# Fitting an antibody around an acidic turn in a Kiloniella DUF1737 protein

How do you grip a turn rich in carboxylates, which are costly to strip of water, while also covering the hydrophobic side chains beside it? That was the problem posed by this DUF1737 domain-containing protein from Kiloniella.

Target: MLDVNRITNSEKGSEFQMKKYELVLEHSREDLNDKVTSLLNEGWDVCGSLIINRDDEGFPYFYQPMIKRD

Starting Fv: VH: DVKLVESGGGLVKLGGSLKLSCAASGFTISNRSLSWVRQTPEKRLELVATISKYGIYLYHPDTMKGRFTISRDNAKNTLYLQMSSLKSEDTALYYCARRSYTGGILTIYWGQGTTLTVSS VL: DVVMTQTPLSLPVSLGDPASISCRSSQSLVDTDGDNWLHWYLQKPGQSPKLLIYKASDRASGVPDKFSGSGSGTDFTLKISRVEAEDQGVYFCSQDWDIPFTFGGGTKLEIK

Predicted complex (target, then binder):
């Protein structure tokens, strides 16, 4: 009988990964672009979709999940 | 009732300075975002500046950044727009505005506006 | 900035006739929840703008049901089922999907 867990574990690789997560929040697309670009240049990547929500005054909030793999 | 009353407009020469006021009643401004919107003689509407309820500038365009300053005085329940280095394109009717979005219902409050005329 | 293009610029209408105003944005105004952040205002002579329709199709408080909004994404329409004298003024569309909020150029509605 094949050990599916052992096969899966050996295919994940051996390196330990420490990840950093940042949920970027900005109030305009221009500010979001600037912040995300700054993080991209520092070695971050986008992860997940852009989310656009509203506060109790109807102002936009732009959320972009970011991750850094070192 | 929520009311916004603008004042301080007038005739100013090119390069001059002027401070607009927006007196609020029917609510306290201390925890509210507030905006200045102007209407040009051609009737076009433009957002001038927005200060958040946390005191953060949500909008302050690069071309106006060194010339216009939005501020609030919570004790007087009043919003201000300090304008300097005035240009002819700054001639407009200036409105103070507030918005709320409670329970999915958008409400926008406008004052009656105050007129700035910049003359050469 | 998001550019709002409004047509027509001038709209003469016979008393009692319907009217239709178009607004197009340079990009989609849909947020994550599927709401369209497009609004319509009426500015009567000597008055400040007053909100008529928000989020493309919702009537503001006290606005009669003869005003209706439709559209999604980039193309939006305001309809007035029967124009009366008190409906005269300049109609603006606006977006607040992004800051800065921007406005269409306006449509002047007049009884001819």
């Amino acid at each position: 009988m094949l050990d599916v867990n052992r096969i899966t574990n050996s295919e994940k690789g051996s390196e330990f990964q420490m990840k950093k997560y940042e949920l970027v929040l900005e109030h305009s697309r221009e500010d979001l672009n600037d912040k995300v670009t700054s993080l991209l240049n520092e070695g971050w990547d986008v992860c997940g979709s852009l989310i656009i929500n509203r506060d109790d005054e109807g102002f936009p909030y732009f959320y972009q999940p970011m991750i850094k793999r070192d | 009732d929520v009311k916004l009353v603008e004042s301080g407009g007038g005739l100013v020469k090119l390069g001059g300075s002027l401070k607009l006021s927006c007196a609020a009643s029917g609510f306290t401004i201390s925890n509210r975002s507030l905006s200045w919107v102007r209407q040009t003689p051609e009737k076009r509407l433009e957002l001038v500046a927005t200060i958040s309820k946390y005191g953060i500038y949500l909008y302050h365009p690069d071309t106006m950044k060194g010339r216009f300053t939005i501020s609030r005085d919570n004790a007087k329940n009043t919003l201000y727009l300090q304008m300097s280095s005035l240009k002819s394109e700054d001639t407009a009717l200036y409105y103070c505005a507030r918005r709320s979005y409670t329970g999915g219902i958008l409400t926008i409050y406008w004052g009656q506006g105050t007129t700035l005329t910049v003359s050469s | 900035d998001v550019v709002m293009t409004q047509t027509p610029l001038s709209l003469p209408v016979s008393l009692g006739d319907p009217a239709s105003i178009s607004c197009r944005s340079s990009q989609s105004l849909v947020d994550t929840d599927g709401d369209n952040w497009l609004h319509w205002y009426l500015q009567k002579p000597g008055q400040s703008p007053k909100l008529l329709i928000y989020k493309a199709s919702d009537r503001a408080s006290g606005v009669p049901d003869k005003f209706s909004g439709s559209g999604s994404g980039t193309d939006f329409t305001l309809k007035i089922s029967r124009v009366e004298a008190e409906d005269q003024g300049v109609y603006f569309c606006s977006q607040d999907w992004d800051i800065p909020f921007t406005f269409g150029g306006g449509t002047k509605l007049e009884i001819k």

H: and L: mark the antibody's heavy and light chains, numbered sequentially; residues without a prefix are the target's. The site comprised the D55/D56/E57 turn, flanking strands carrying I52, R54, F59 and F62, and a patch from H27 to E30. All structures and effects came from comparing computed models, not from measurements.

## The turn and its flanks

Our calculations indicated that H:T50I/S100L/T102S with L:D33S was roughly neutral toward complex formation. Isoleucine rested against F59 as threonine had, and the other positions were peripheral. A new salt bridge from L:D31 to R54 brought no net benefit, so the starting design stayed.

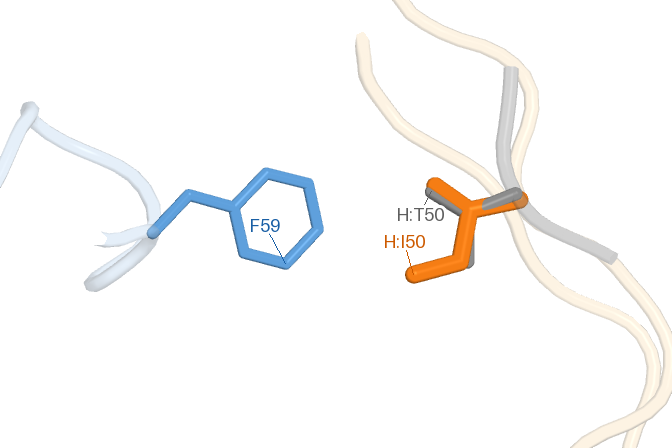
H:T50I beside F59, with the old side chain gray, the new one orange and target residues blue. These views use one predicted model apiece and draw its polar contacts as dashes; a bond that most other predictions lack is treated as absent in the text.

Next came H:R32K/L58K/Y101R with L:I99W. The predicted verdict: a severely impaired binder, with no reliable pose. H:Y101 had lain against R54, E57 and G58, and L:I99 against P60. Arginine may have been a poor substitute for the ring, or tryptophan too bulky.

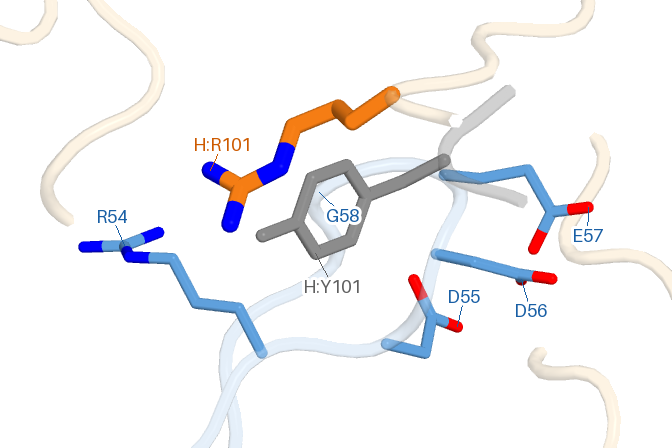
H:Y101R at the turn from R54 to G58.

Relative to the starting design, H:Y54L with L:D96N/W97Y/D98W was predicted to bind far worse. The model could not place it confidently. L:D98 had formed a salt bridge with R29, which tryptophan cannot do, making that mutation a plausible suspect.

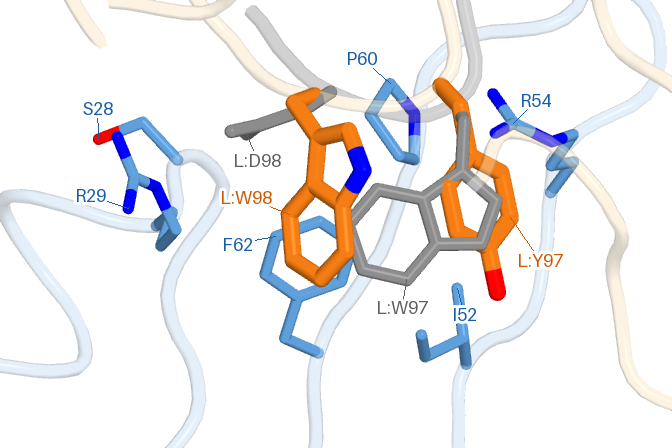
L:W97Y/D98W near R29, I52, R54 and F62.

Modeling suggested that, upon H:S33E/L58D/R99Q with L:D31Q, the binder lost much of its affinity. No dependable pose emerged. H:S33 had hydrogen-bonded to E57, so glutamate there would likely crowd and repel its former partner.

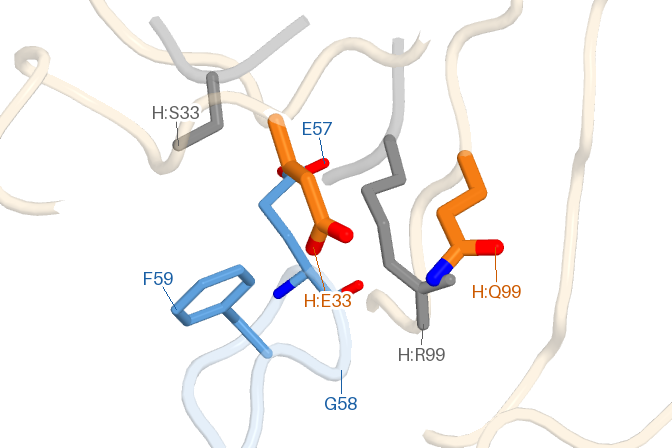
H:S33E/R99Q beside E57, G58 and F59.

## CDR-H3 against the turn

By our calculations, H:R99S with L:D33N disfavored complex formation. H:R99 had reached the E57 backbone and packed against E57 and F59; serine, apparently too short, only grazed E57. H:S33 also lost its hydrogen bonds, and a new salt bridge from H:R32 to E57 did not compensate.

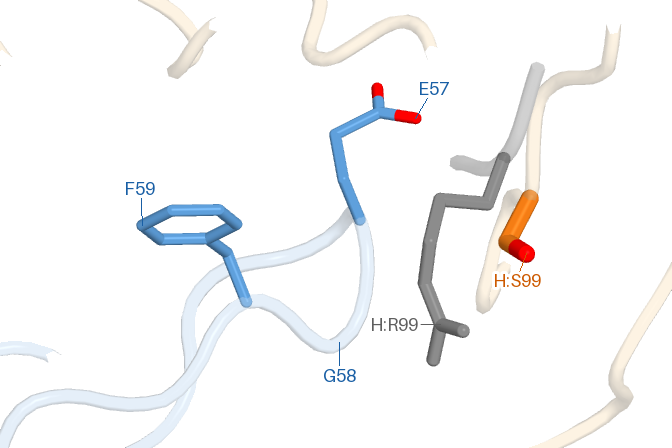
H:R99S beside E57, G58 and F59.

For H:L58F/Y101W, the computed verdict was an impaired binder. H:F58 gained packing on H27 and F59, but H:W101 kept only E57, giving up tyrosine's contacts with R54 and G58 and its backbone bond to D56. CDR-L1 also lost contacts with I52. The larger ring may have unseated the turn.

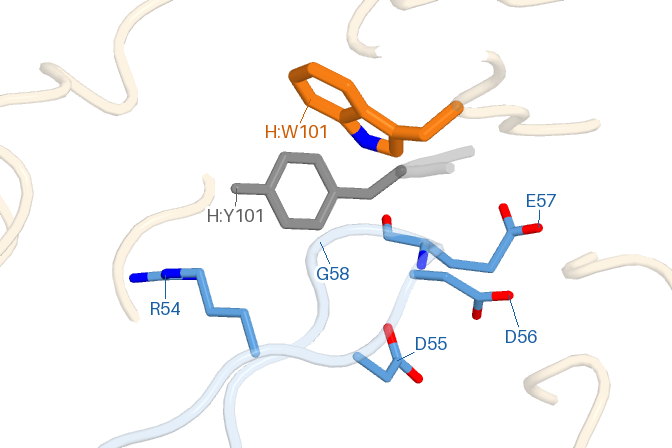
H:Y101W at the turn from R54 to G58.

Compared with the start, H:R32Y/L58I/T102V with L:D96T was predicted to bind worse. L:T96 kept the hydrogen bond to R54, which used the binder's backbone. The losses were mainly indirect: H:R99 stopped packing on E57 and F59, and H:Y101 on R54. No single mutation clearly explained this.

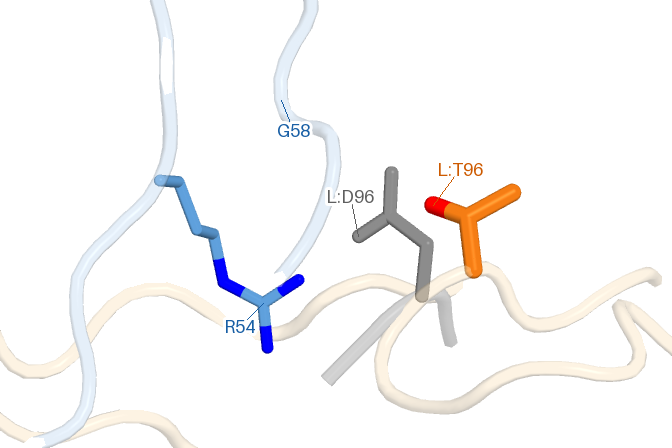
L:D96T near R54 and G58.

## The light chain along the I52 strand

In the models, H:Y57W with L:D31N gained affinity, and the mutant became the best design so far. L:N31 still packed on I52 and added hydrogen bonds to R54 and the I52 backbone. An amide can donate as well as accept, which may suit an exposed strand edge. H:W57 made no persistent contact yet, though its contribution was not tested separately.

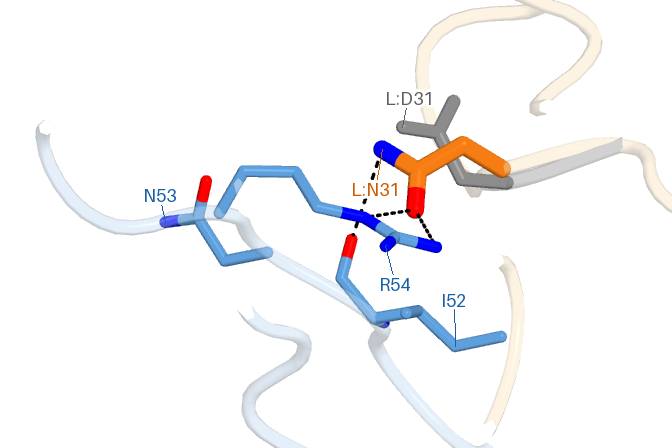
L:D31N beside I52, N53 and R54.

Our calculations indicated that H:S33T with L:D98W strongly disfavored complex formation. The mutant had no trustworthy pose. Threonine keeps a hydroxyl but adds a methyl beside E57 and F59, while tryptophan again removed the charge facing R29. Either could have been responsible.

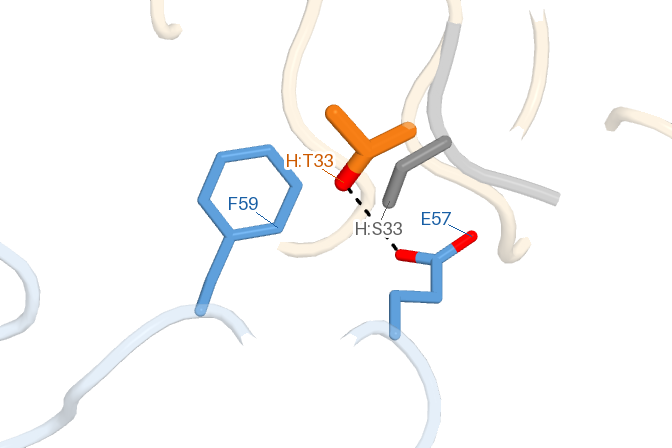
H:S33T beside E57 and F59.

The next mutant was H:K53L with L:W97I. Predicted verdict: an impaired binder. H:L53 traded a salt bridge with D56 for packing against D55 and E57. L:I97 kept only I52, whereas tryptophan had also covered R29 and F62 and made a backbone bond to R54. Isoleucine probably could not span that surface.

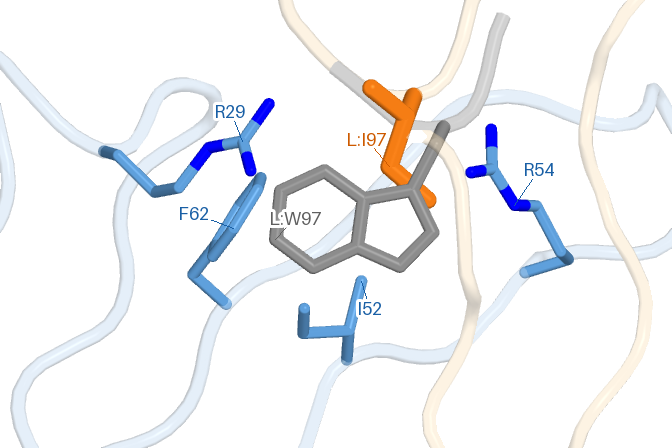
L:W97I among R29, I52, R54 and F62.

## Around E57 and F59

Against the best design so far, H:R32K/R99Q/S100D with L:D96G was predicted to bind better, and all four mutations were carried forward. H:Q99 lost arginine's packing but kept the bond to the E57 backbone, suggesting that reach and a donor mattered more than charge. L:G96 kept its backbone bond to R54, H:T102 gained one to D56, and L:N31 now packed on R54. H:K32 and H:D100 only skimmed the turn, and the credit could not be divided.

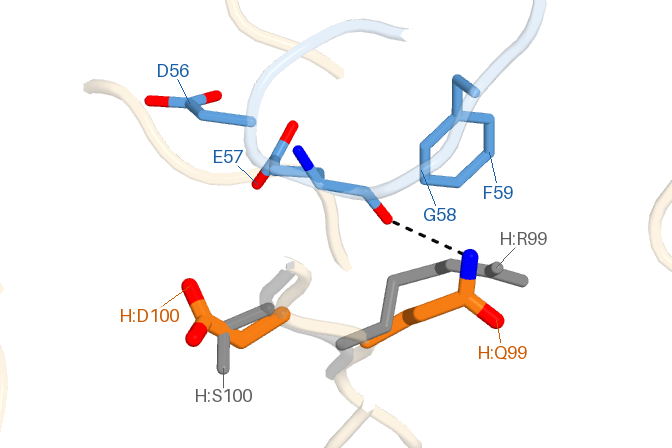
H:R99Q/S100D beside the stretch from D56 to F59.

Modeling suggested that H:Y54E with L:V30R/N31Q/I99S cost the binder affinity. L:Q31 still bonded to R54, but both it and L:T32 let go of I52, perhaps because glutamine was too long. L:S99 gained a bond to the H27 backbone while surrendering isoleucine's packing on H27 and F59.

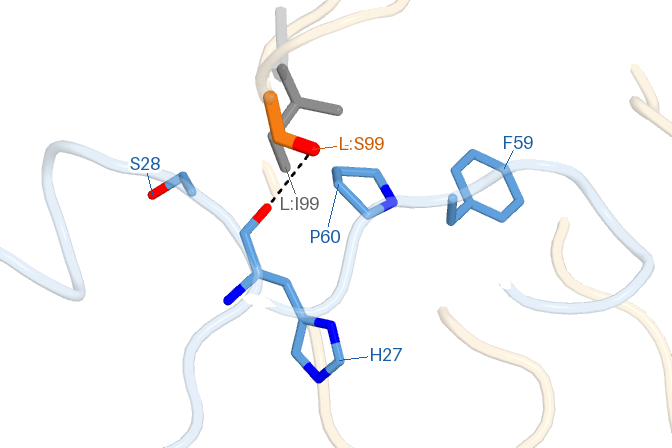
L:I99S near H27, S28, F59 and P60.

According to our calculations, H:S33A/T50E strongly disfavored complex formation. No credible pose was found. Alanine removed the hydroxyl serving E57, and glutamate put a charge where threonine had met the F59 ring. Both seemed poor chemical matches.

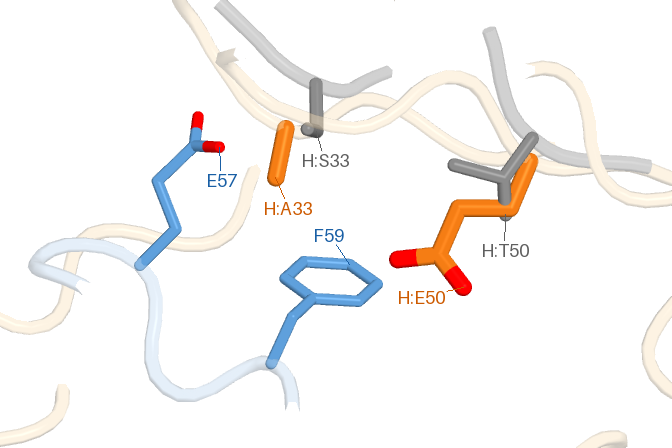
H:S33A/T50E near E57 and F59, with the mutant laid onto the earlier design's pose.

## CDR-L3 and the rim of the turn

For H:S30G with L:D33N/W97Y/I99L, the predicted verdict was an improved binder, which became the best design so far. L:L99 packed on H27, F59 and P60 and paired backbones with H27. L:Y97 released I52 but kept R29, F62 and the backbone bond to R54. H:Y54 settled against Y61, while H:G30 and L:N33 stayed out of steady contact. The new fit apparently outweighed lost contacts from L:N31 to I52 and a lost bond from L:Q27 to R29.

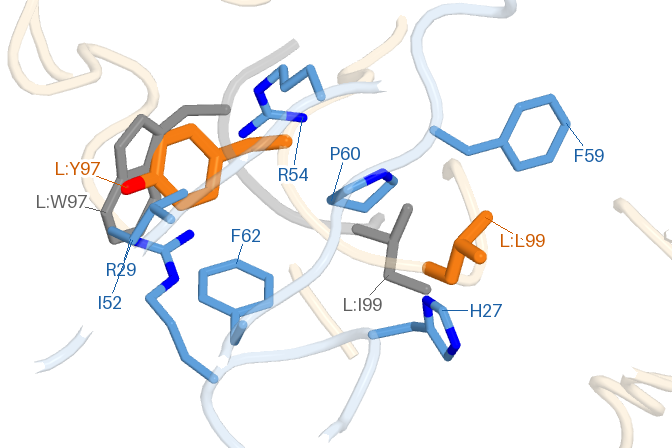
L:W97Y/I99L near H27, R29, R54, F59, P60 and F62.

Relative to that design, H:K32H/W57K/Y101K with L:W37F was predicted to bind far worse. H:K101 formed a salt bridge with D56, but the backbone bonds from CDR-H3 to the turn disappeared. H:W57 had by then been packing on H27 and F59, and L:W37 on R54 and G58; neither replacement held those contacts. An ion pair seemed a poor exchange for the aromatic surfaces.

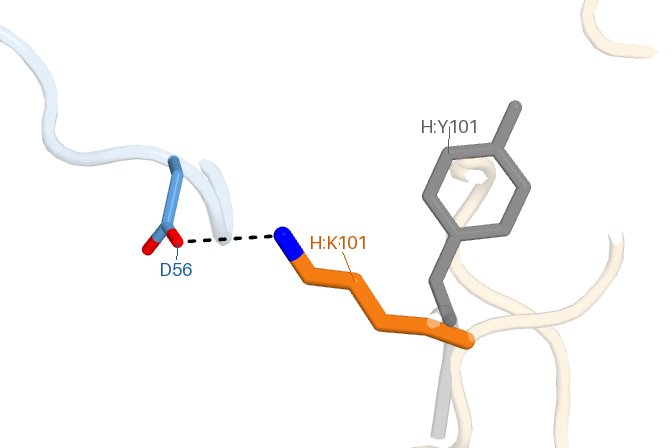
H:Y101K beside D56, with the old binder laid onto the new pose.

Modeling suggested that, upon H:K32D/Y101R with L:S28W/Y97Q, affinity fell sharply. The pose was undetermined. The mutant gave up the tyrosines covering E57/G58 and R29/F62 and placed an acid near E57, any of which could have hurt.

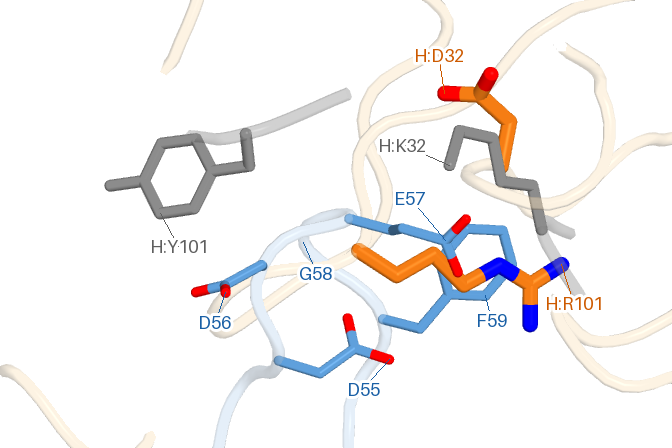
H:K32D/Y101R near D55 to F59, with the mutant laid onto the earlier design's pose.

## What this target wants

The best design overall carried H:S30G/R32K/Y57W/R99Q/S100D and L:D31N/D33N/D96G/W97Y/I99L. It had a confidently modeled interface and was predicted to bind far better than the start.

Final Fv: VH: DVKLVESGGGLVKLGGSLKLSCAASGFTIGNKSLSWVRQTPEKRLELVATISKYGIWLYHPDTMKGRFTISRDNAKNTLYLQMSSLKSEDTALYYCARQDYTGGILTIYWGQGTTLTVSS VL: DVVMTQTPLSLPVSLGDPASISCRSSQSLVNTNGDNWLHWYLQKPGQSPKLLIYKASDRASGVPDKFSGSGSGTDFTLKISRVEAEDQGVYFCSQGYDLPFTFGGGTKLEIK

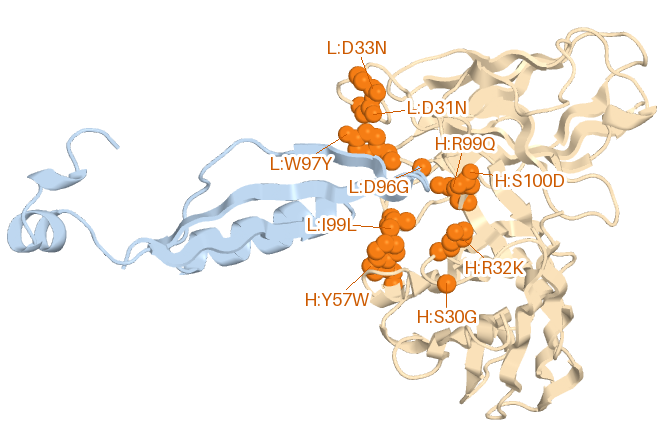
The final complex, with the target pale blue, the binder pale orange and side chains that differ from the start as orange spheres.

Because mutations came in groups, these preferences are inferences. At the turn, the predictions favored neutral hydrogen bonding: a small hydroxyl at H:S33 for E57, a long donor at H:Q99 for its backbone, and main-chain pairing from H:Y101 and H:T102 to D56. Beside it, they favored aromatics at H:Y101, H:W57, L:W37 and L:Y97, with H:T50, L:L99 and L:F101 covering F59. R29 was best met by the acid L:D98, and R54 by the backbone of CDR-L3.

The predictions argued against mutants that replaced H:S33 or H:Y101, shortened H:99 to serine, put glutamine at L:31, removed the ring at L:97, swapped L:D98 for tryptophan or put an acid at H:50. Above all, they did not favor trading close packing and backbone hydrogen bonds for positive charge aimed at the acidic turn.